Mutating a Minibinder Against a Bacterial HEPN Domain-Containing Protein

The target is a bacterial HEPN domain-containing protein: MSQTEIRALLEKAKASLAAAQTLLREGYDDFAASRGYYAMFYVAEALLLALGHSYSKHAAVIAAFGREYAKTGVLDPKFHRLLLDAYRIRNVGDYEIGTPVPKEKAEDICHWAAEFIQAAETYLSKKSSSE

The starting binder is: SEEERRYLEAASRMKELAEEIIEVVARLWSKEDEDGKKHLESIRKYMEKLIKAIEKGASLKSLRGIVMDYKDNPKDFLEAHPELKELSDKLQAV

Here is the predicted structure of the unmutated complex.
């Protein structure tokens, strides 16, 4: 299990959220929603990698996160629902590139991503400490 | 100003690379099957949106965010096409 790789995924999550927030401020709401989703996706990947799991498909990552972290109550189950919501909102935008995402939805995804990053960092720091 | 000059140089370089990528898309079009053509169309649309954002004066941070999103969406396709990957890596490096 590579702590370096887990940290890199969390840094990608933070970089994606920062990009999303800039895009949101400047009115690029569809790109903001997409970057916010990727922020959450990288968090899910990091958490799964901490269990020694990795997947090549978005749907598999989302399902595995739900199974390993949400259904078990290890993290607040809301994060699986929010990740799935973000995935669906981003997919609507991606199916027709340039399809508008409502600003409110992009704002929601950025907020969800910030919350999810913090929850994951808290969890992973406690897991590391209680080794 | 120094900041304005840096912006113009970066934006001009990004636009140049985007136009080169569009030219590669055109060259690859006849060589790709139906799925490949969907990826090529997506790449062209991303580059057109990037160019439009530059023309509207988007901040460098926003332009870099658009490029970041671009590279994540057709990642496997870019890895399979070295000329597109090389230009896309250069675009991200701006």

All structures and effects here are computed rather than measured, and come from comparing predicted interfaces.

1. The N73A mutation is predicted to hurt binding severely. In the starting design, which is the first baseline, Asn73 of binder helix 3 hydrogen bonds to target Arg90. Alanine has no side-chain oxygen to accept that bond, and the mutant cannot be placed reliably on the target. This suggests that the polar contact helps anchor the helix.

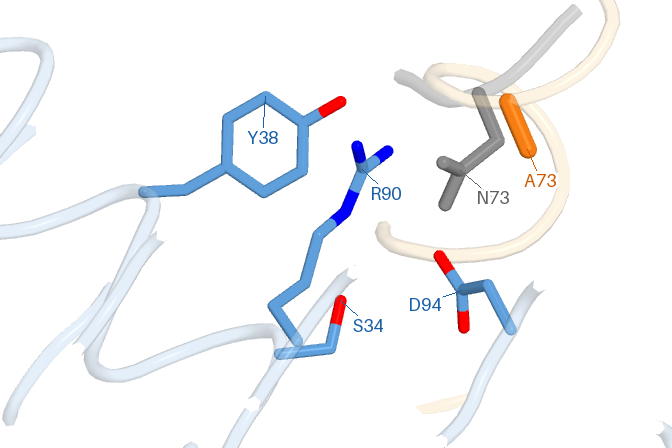
N73A is shown near target Ser34, Tyr38, Arg90 and Asp94, with the old side chain gray, the new one orange and target residues blue. Here and below, any dashes link polar atoms that lie close in one sampled model; the text goes by what most predictions agree on, which may be fewer bonds.

2. Y46R appears, in the model, to impair binding greatly. Tyr46 of binder helix 2 lies against target Phe31 and Ile97, and with arginine there no dependable complex emerges. A likely reason is that this hydrophobic patch suits an aromatic ring better than a flexible, charged side chain.

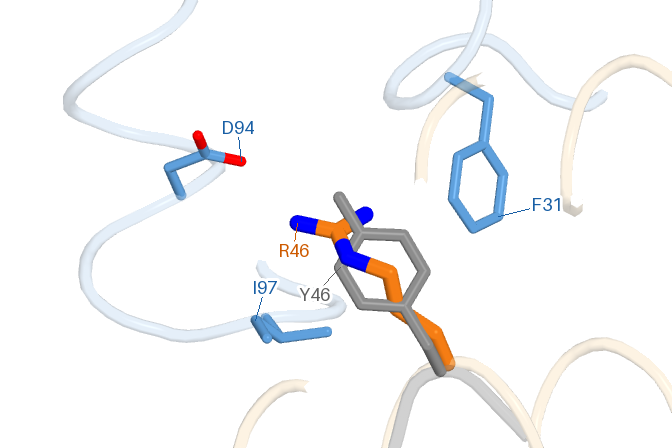
Y46R is overlaid on the baseline pose near target Phe31, Asp94 and Ile97.

3. Predicted binding for the mutant combining S42D, A58R and M68I is far weaker than for the baseline. Binder Ser42 only grazes target Ile97, but the loop residue Ala58 rests on target Tyr28, and Met68 of helix 3 lies against target Ala19 and Arg35. The mutant's position is uncertain. A bulky arginine or a branched isoleucine could spoil the fit, though no single mutation can be blamed.

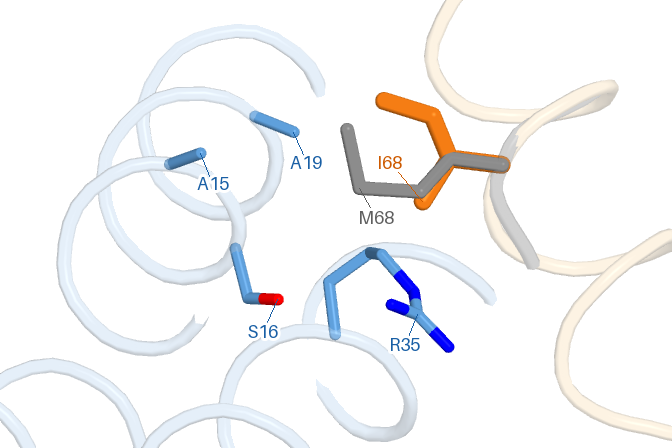
M68I is overlaid on the baseline pose near target Ala15, Ser16, Ala19 and Arg35.

4. When D69Y is introduced into the baseline, computed binding declines sharply. Asp69 of binder helix 3 forms a salt bridge with target Arg35, hydrogen bonds to target Ser34, and packs against target Phe31 and Arg35. Tyrosine removes the negative charge and adds a large ring. Either could explain why the model finds no convincing arrangement.

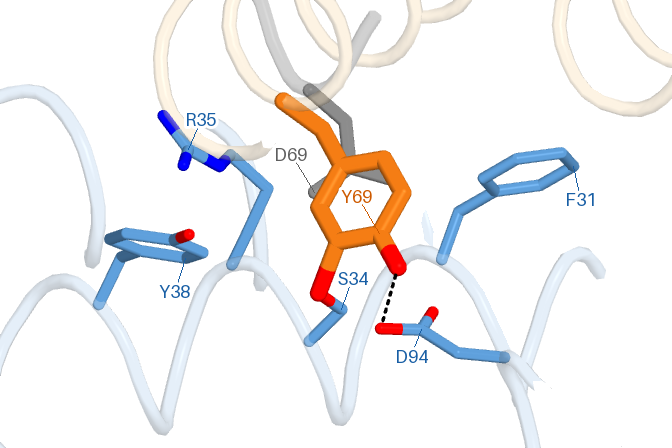
D69Y is shown among target Phe31, Ser34, Arg35 and Tyr38.

5. The K49E, S62Y and M68Y mutations together are predicted to hurt binding badly. In the baseline, binder Lys49 lies across target Phe31 and Ile97, binder Ser62 hydrogen bonds to target Glu26 and touches target Tyr28, and binder Met68 meets target Ala19 and Arg35. The mutant has no well-defined binding mode. Two new rings on helix 3 may crowd the interface, but the three effects cannot be separated.

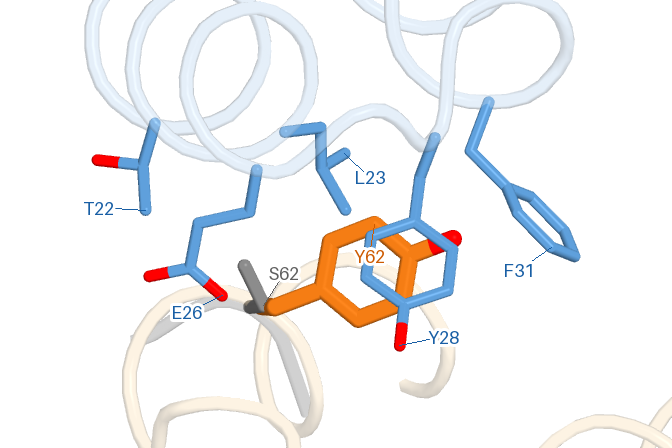
S62Y is overlaid on the baseline pose near target Thr22, Leu23, Glu26 and Tyr28.

6. K49N appears to improve modelled binding greatly, and this mutant becomes the baseline. On binder helix 2, Asn49 keeps the lysine's contact with target Phe31 but gives up target Ile97, as do binder Lys45 and Tyr46. Meanwhile, binder Asp72 gains a backbone hydrogen bond with target Tyr38. A shorter, uncharged side chain beside the phenylalanine may let the binder settle more favorably.

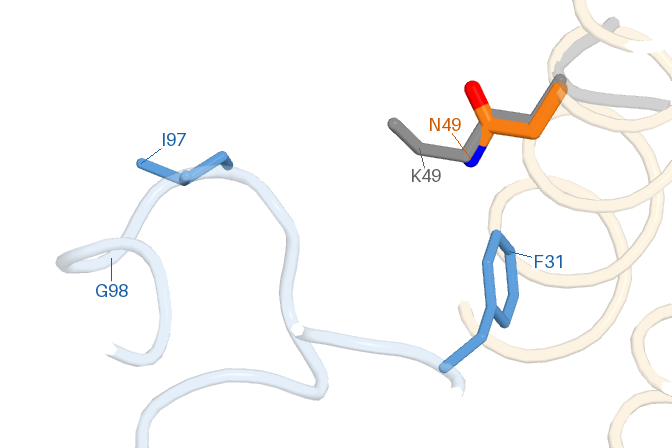
K49N is shown with target Phe31, Ile97 and Gly98.

7. Computed binding strength for the S62A mutant is higher than for the baseline, so the mutation is carried forward with K49N. Binder position 62 loses its hydrogen bond to target Glu26, and the alanine only brushes target Thr22, Leu23 and Glu26. Binder Lys45 also regains its contact with target Ile97. The hydroxyl seems dispensable, perhaps because alanine favors a helix and costs less to remove from water.

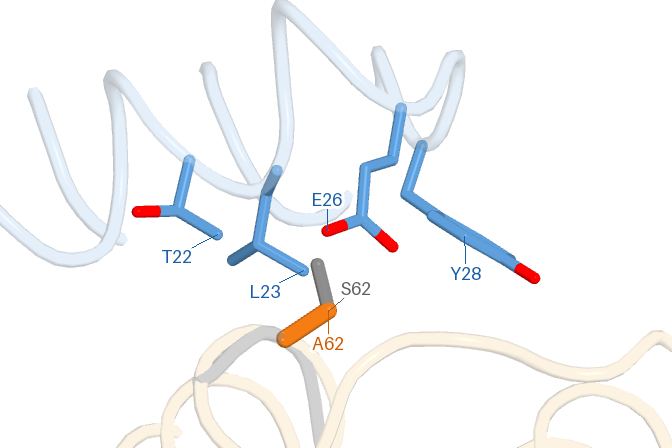
S62A is shown with target Thr22, Leu23, Glu26 and Tyr28.

8. When I66L is introduced into the baseline, predicted binding declines. Either side chain at this helix 3 position packs against target Leu23 and Phe31, although in the mutant binder Asp69 loses its contact with that phenylalanine. The contacts do not clearly explain the decline. Isoleucine's branching may simply match this hydrophobic surface better.

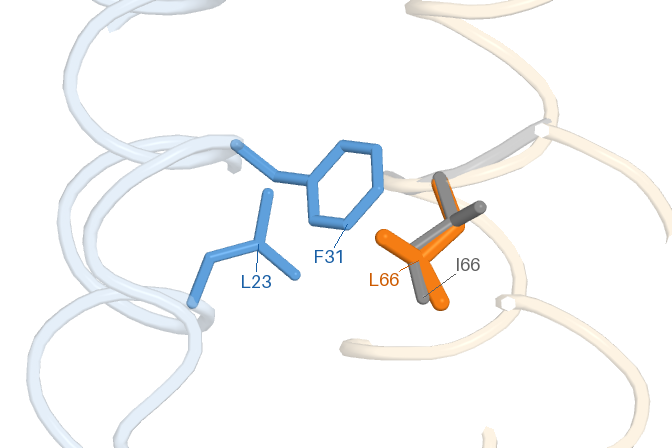
I66L is shown with target Leu23 and Phe31.

9. The D72N mutation is expected to hurt binding greatly. Asp72 of binder helix 3 forms a salt bridge with target Arg35, rests against target Tyr38 and hydrogen bonds to target Tyr42. Asparagine keeps all these partners, but the salt bridge becomes an ordinary hydrogen bond. Since the two side chains are nearly the same size, the comparison points to the negative charge as the important feature.

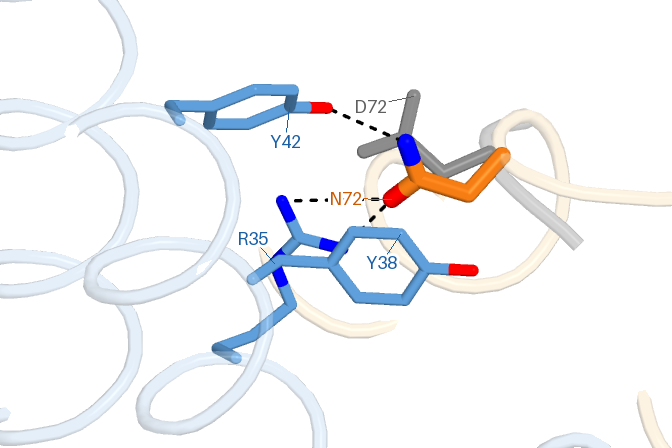
D72N is shown with target Arg35, Tyr38 and Tyr42.

10. D35E appears to have essentially no effect on predicted binding, and is not kept. Asp35 of binder helix 2 only skims target Tyr95, and the longer glutamate makes no lasting contact. There is probably little to gain or lose by exchanging acids at this edge.

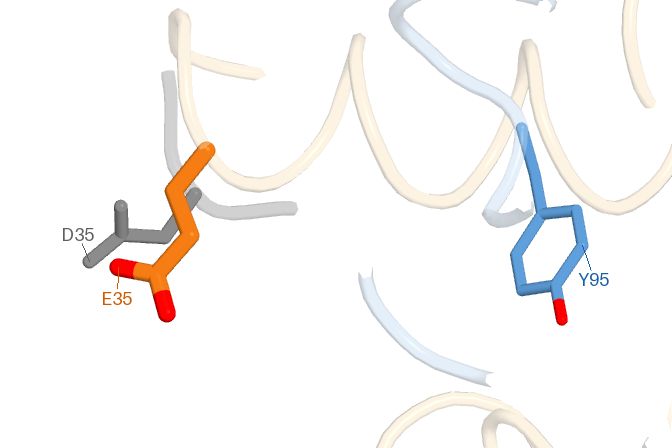
D35E is shown with target Tyr95.

11. Modelled binding for the mutant combining D35L, Y46F and A62V is far weaker than for the baseline. Binder Asp35 is peripheral, Tyr46 packs against target Phe31 and Ile97, and binder Ala62 sits close to target Thr22, Leu23 and Glu26. No reliable complex is found. Valine may be too bulky at position 62, or the tyrosine hydroxyl may matter, but this mutant isolates neither effect.

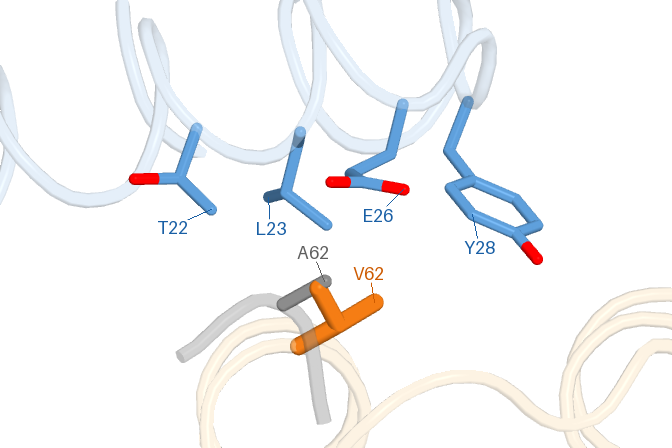
A62V is shown with target Thr22, Leu23, Glu26 and Tyr28.

12. When H39Q, K56E and I66L are introduced together, computed binding declines. On binder helix 2, Gln39 loses the histidine's hydrogen bond and packing with target Tyr95, while Glu56 gains a hydrogen bond to target Tyr28, which the lysine hardly reached. Binder Leu66 still meets target Leu23 and Phe31, but binder Lys45 and Asp69 lose their packing against target Ile97 and Phe31, respectively. I66L is unfavorable alone and could account for the result.

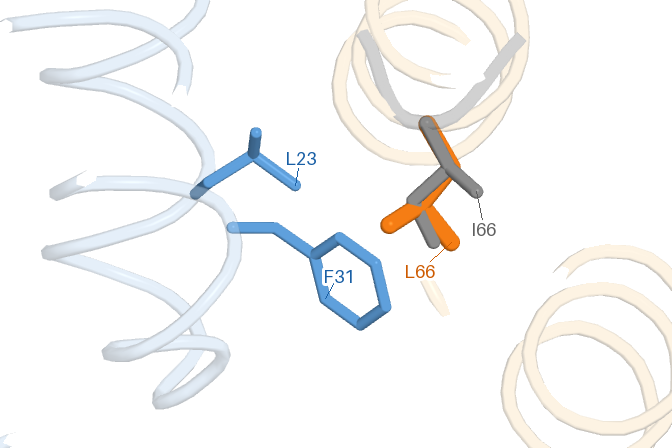
I66L is shown beside target Leu23 and Phe31.

13. The S42V mutation is predicted to be neutral for binding, and the baseline stands. Ser42 of binder helix 2 makes only glancing contact with target Tyr95 and Ile97. Valine engages neither consistently, so its added hydrophobic surface seems to go unused.

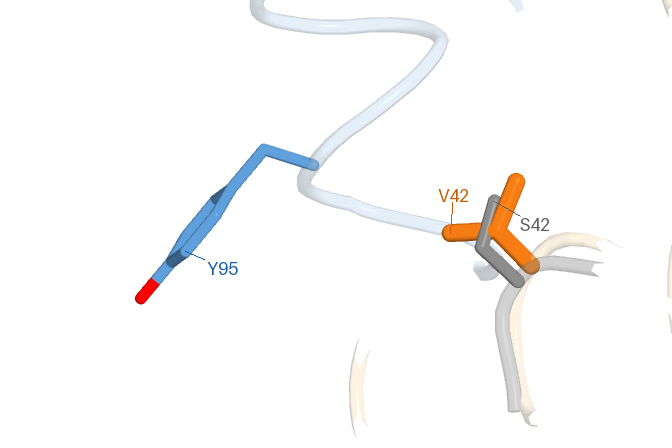
S42V is shown with target Tyr95.

14. S59Y appears to impair modelled binding severely. Ser59, in the binder loop before helix 3, holds target Glu26 through both backbone and side-chain hydrogen bonds. Tyrosine merely leans on the glutamate. The binder shifts, and its Lys45 and Asp69 lose their packing against target Ile97 and Phe31. The small serine probably positions the loop in a way that the distant hydroxyl of tyrosine cannot.

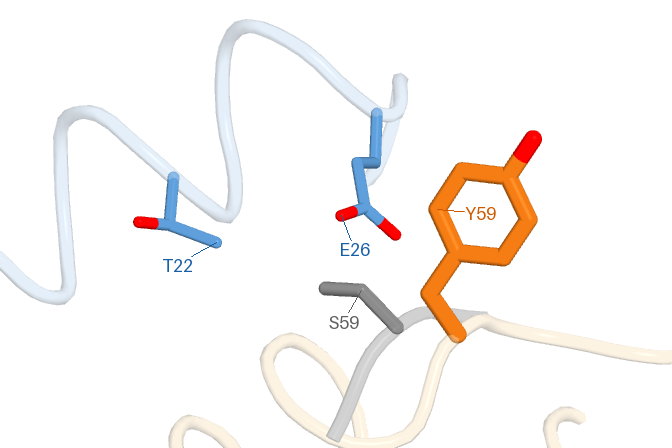
S59Y is shown with target Thr22 and Glu26.

15. Predicted binding strength for the mutant combining K45R, I66F and N73Q is far lower than for the baseline. Binder Arg45 keeps the contact with target Ile97, and binder Phe66 reaches target Tyr28 as well as Leu23 and Phe31. However, binder Gln73 loses the hydrogen bond to target Arg90 and only brushes its surroundings, and binder Asp69 leaves target Phe31. Given the result for N73A, the lost bond is a plausible cause, though the larger ring may contribute.

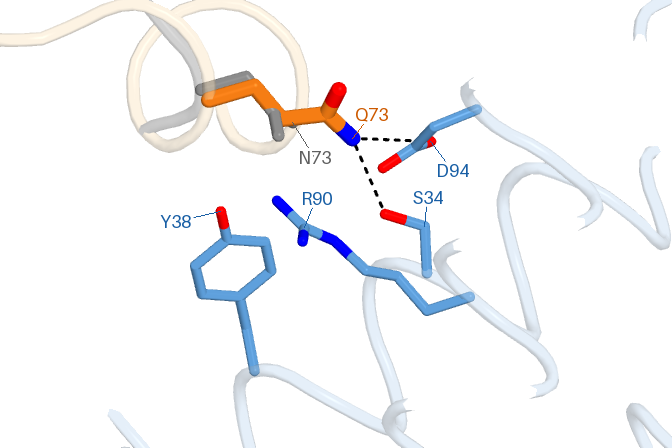
N73Q is shown with target Ser34, Tyr38, Arg90 and Asp94.

16. When H39Q alone is introduced, computed binding holds steady, and the baseline is unchanged. Binder His39 hydrogen bonds to and packs against target Tyr95, whereas glutamine scarcely touches it. This contact therefore seems to contribute little, which strengthens the case against I66L in mutant 12.

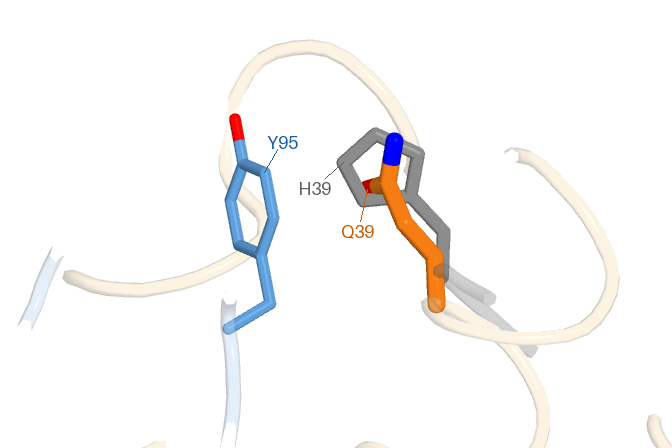
H39Q is shown with target Tyr95.

17. The Y46V, A58L and D69K mutations together are expected to hurt binding greatly. They remove the binder's ring from target Phe31 and Ile97, enlarge the residue facing target Tyr28, and reverse the charge paired with target Arg35. The model cannot settle on a placement. Repulsion between the new lysine and that arginine is plausible, but any of the three mutations could contribute.

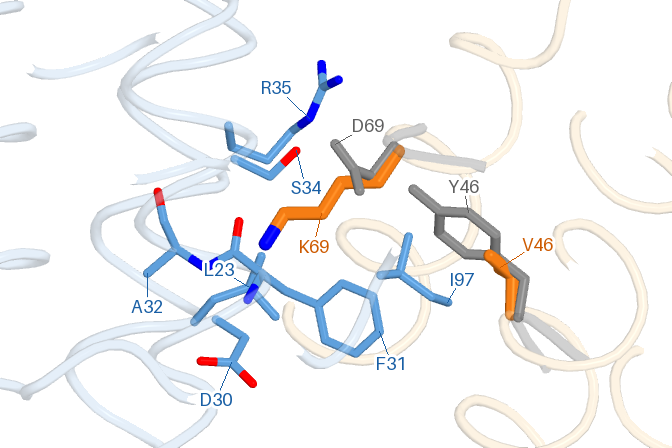
D69K and Y46V are overlaid on the baseline pose near target Phe31, Ser34, Arg35 and Ile97.

18. I43V, K61E and P74N together appear to improve predicted binding, and all three enter the baseline. Binder positions 43 and 74 have no persistent target contact before or after. On helix 3, Glu61 grazes target Thr22 as the lysine did, and now also target Arg25. A negative charge may suit that arginine, and replacing a helical proline may ease the backbone, but neither is tested alone. Binder Lys45 and Asp69 lose their packing against target Ile97 and Phe31, so those contacts seem inessential.

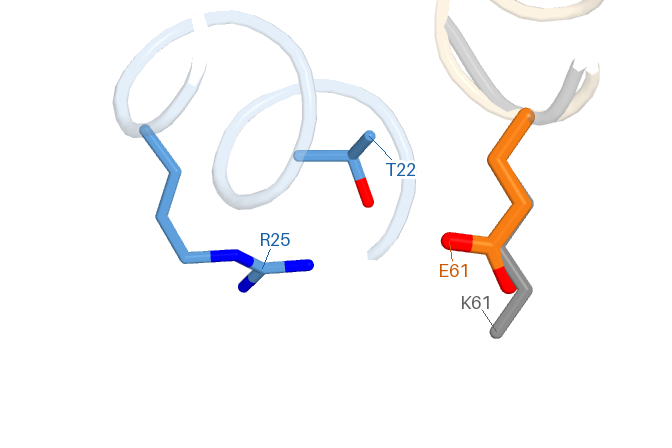
K61E is shown with target Thr22 and Arg25.

19. Computed binding strength for the A62Q mutant is far lower than for the baseline. Binder Ala62 lightly touches target Thr22, Leu23 and Glu26, and with glutamine no trustworthy complex is predicted. The longer side chain probably lacks room, in keeping with the combined mutants that place tyrosine or valine here. Light contact need not mean spare space.

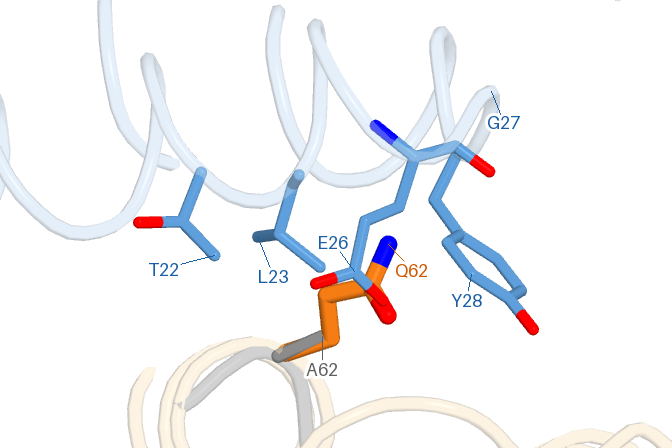
A62Q is overlaid on the baseline pose near target Thr22, Leu23, Glu26 and Tyr28.

The best design overall is mutant 18, which carries I43V, K49N, K61E, S62A and P74N. Its interface is modelled with confidence, and it is predicted to bind far better than the starting design.

Its sequence is: SEEERRYLEAASRMKELAEEIIEVVARLWSKEDEDGKKHLESVRKYMENLIKAIEKGASLEALRGIVMDYKDNNKDFLEAHPELKELSDKLQAV

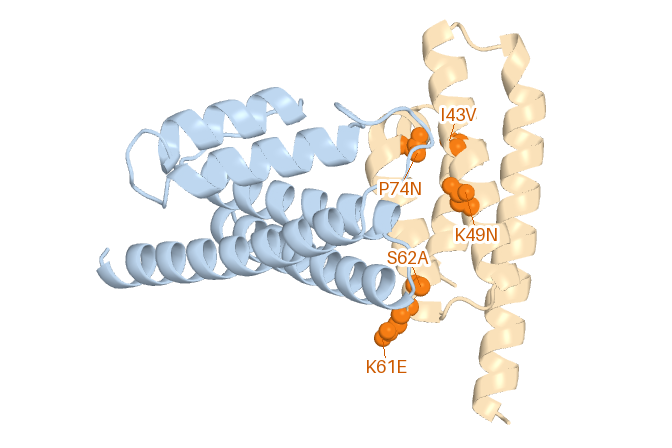
The whole final complex is shown with the target pale blue, the binder pale orange and the side chains that differ from the start as orange spheres.

The predictions favor a binder that matches the target's arginines with short polar side chains on helix 3. Binder Asp69 and Asp72 both pair with target Arg35 and hydrogen bond to target Ser34 and Tyr42, respectively, while binder Asn73 bonds to target Tyr38 and Arg90. Alongside these, they favor a close cover for the target's hydrophobic surface: binder Ile66 on target Leu23 and Phe31, binder Tyr46 and Asn49 on that same ring, binder Met68 on target Ala19 and Arg35, and binder Ala53 and Ala58 on target Tyr28. Near target Glu26, they favor serine at binder position 59 for hydrogen bonding and a small alanine at 62. Glutamate at 61 is supported only together with Val43 and Asn74.

The predictions argue against removing the charge at binder positions 69 or 72, giving up the hydrogen bond at 73, adding bulk at 59 or 62, and placing arginine at 46 or leucine at 66. The single mutations tried at binder positions 35, 39 and 42, near target Tyr95, make little predicted difference.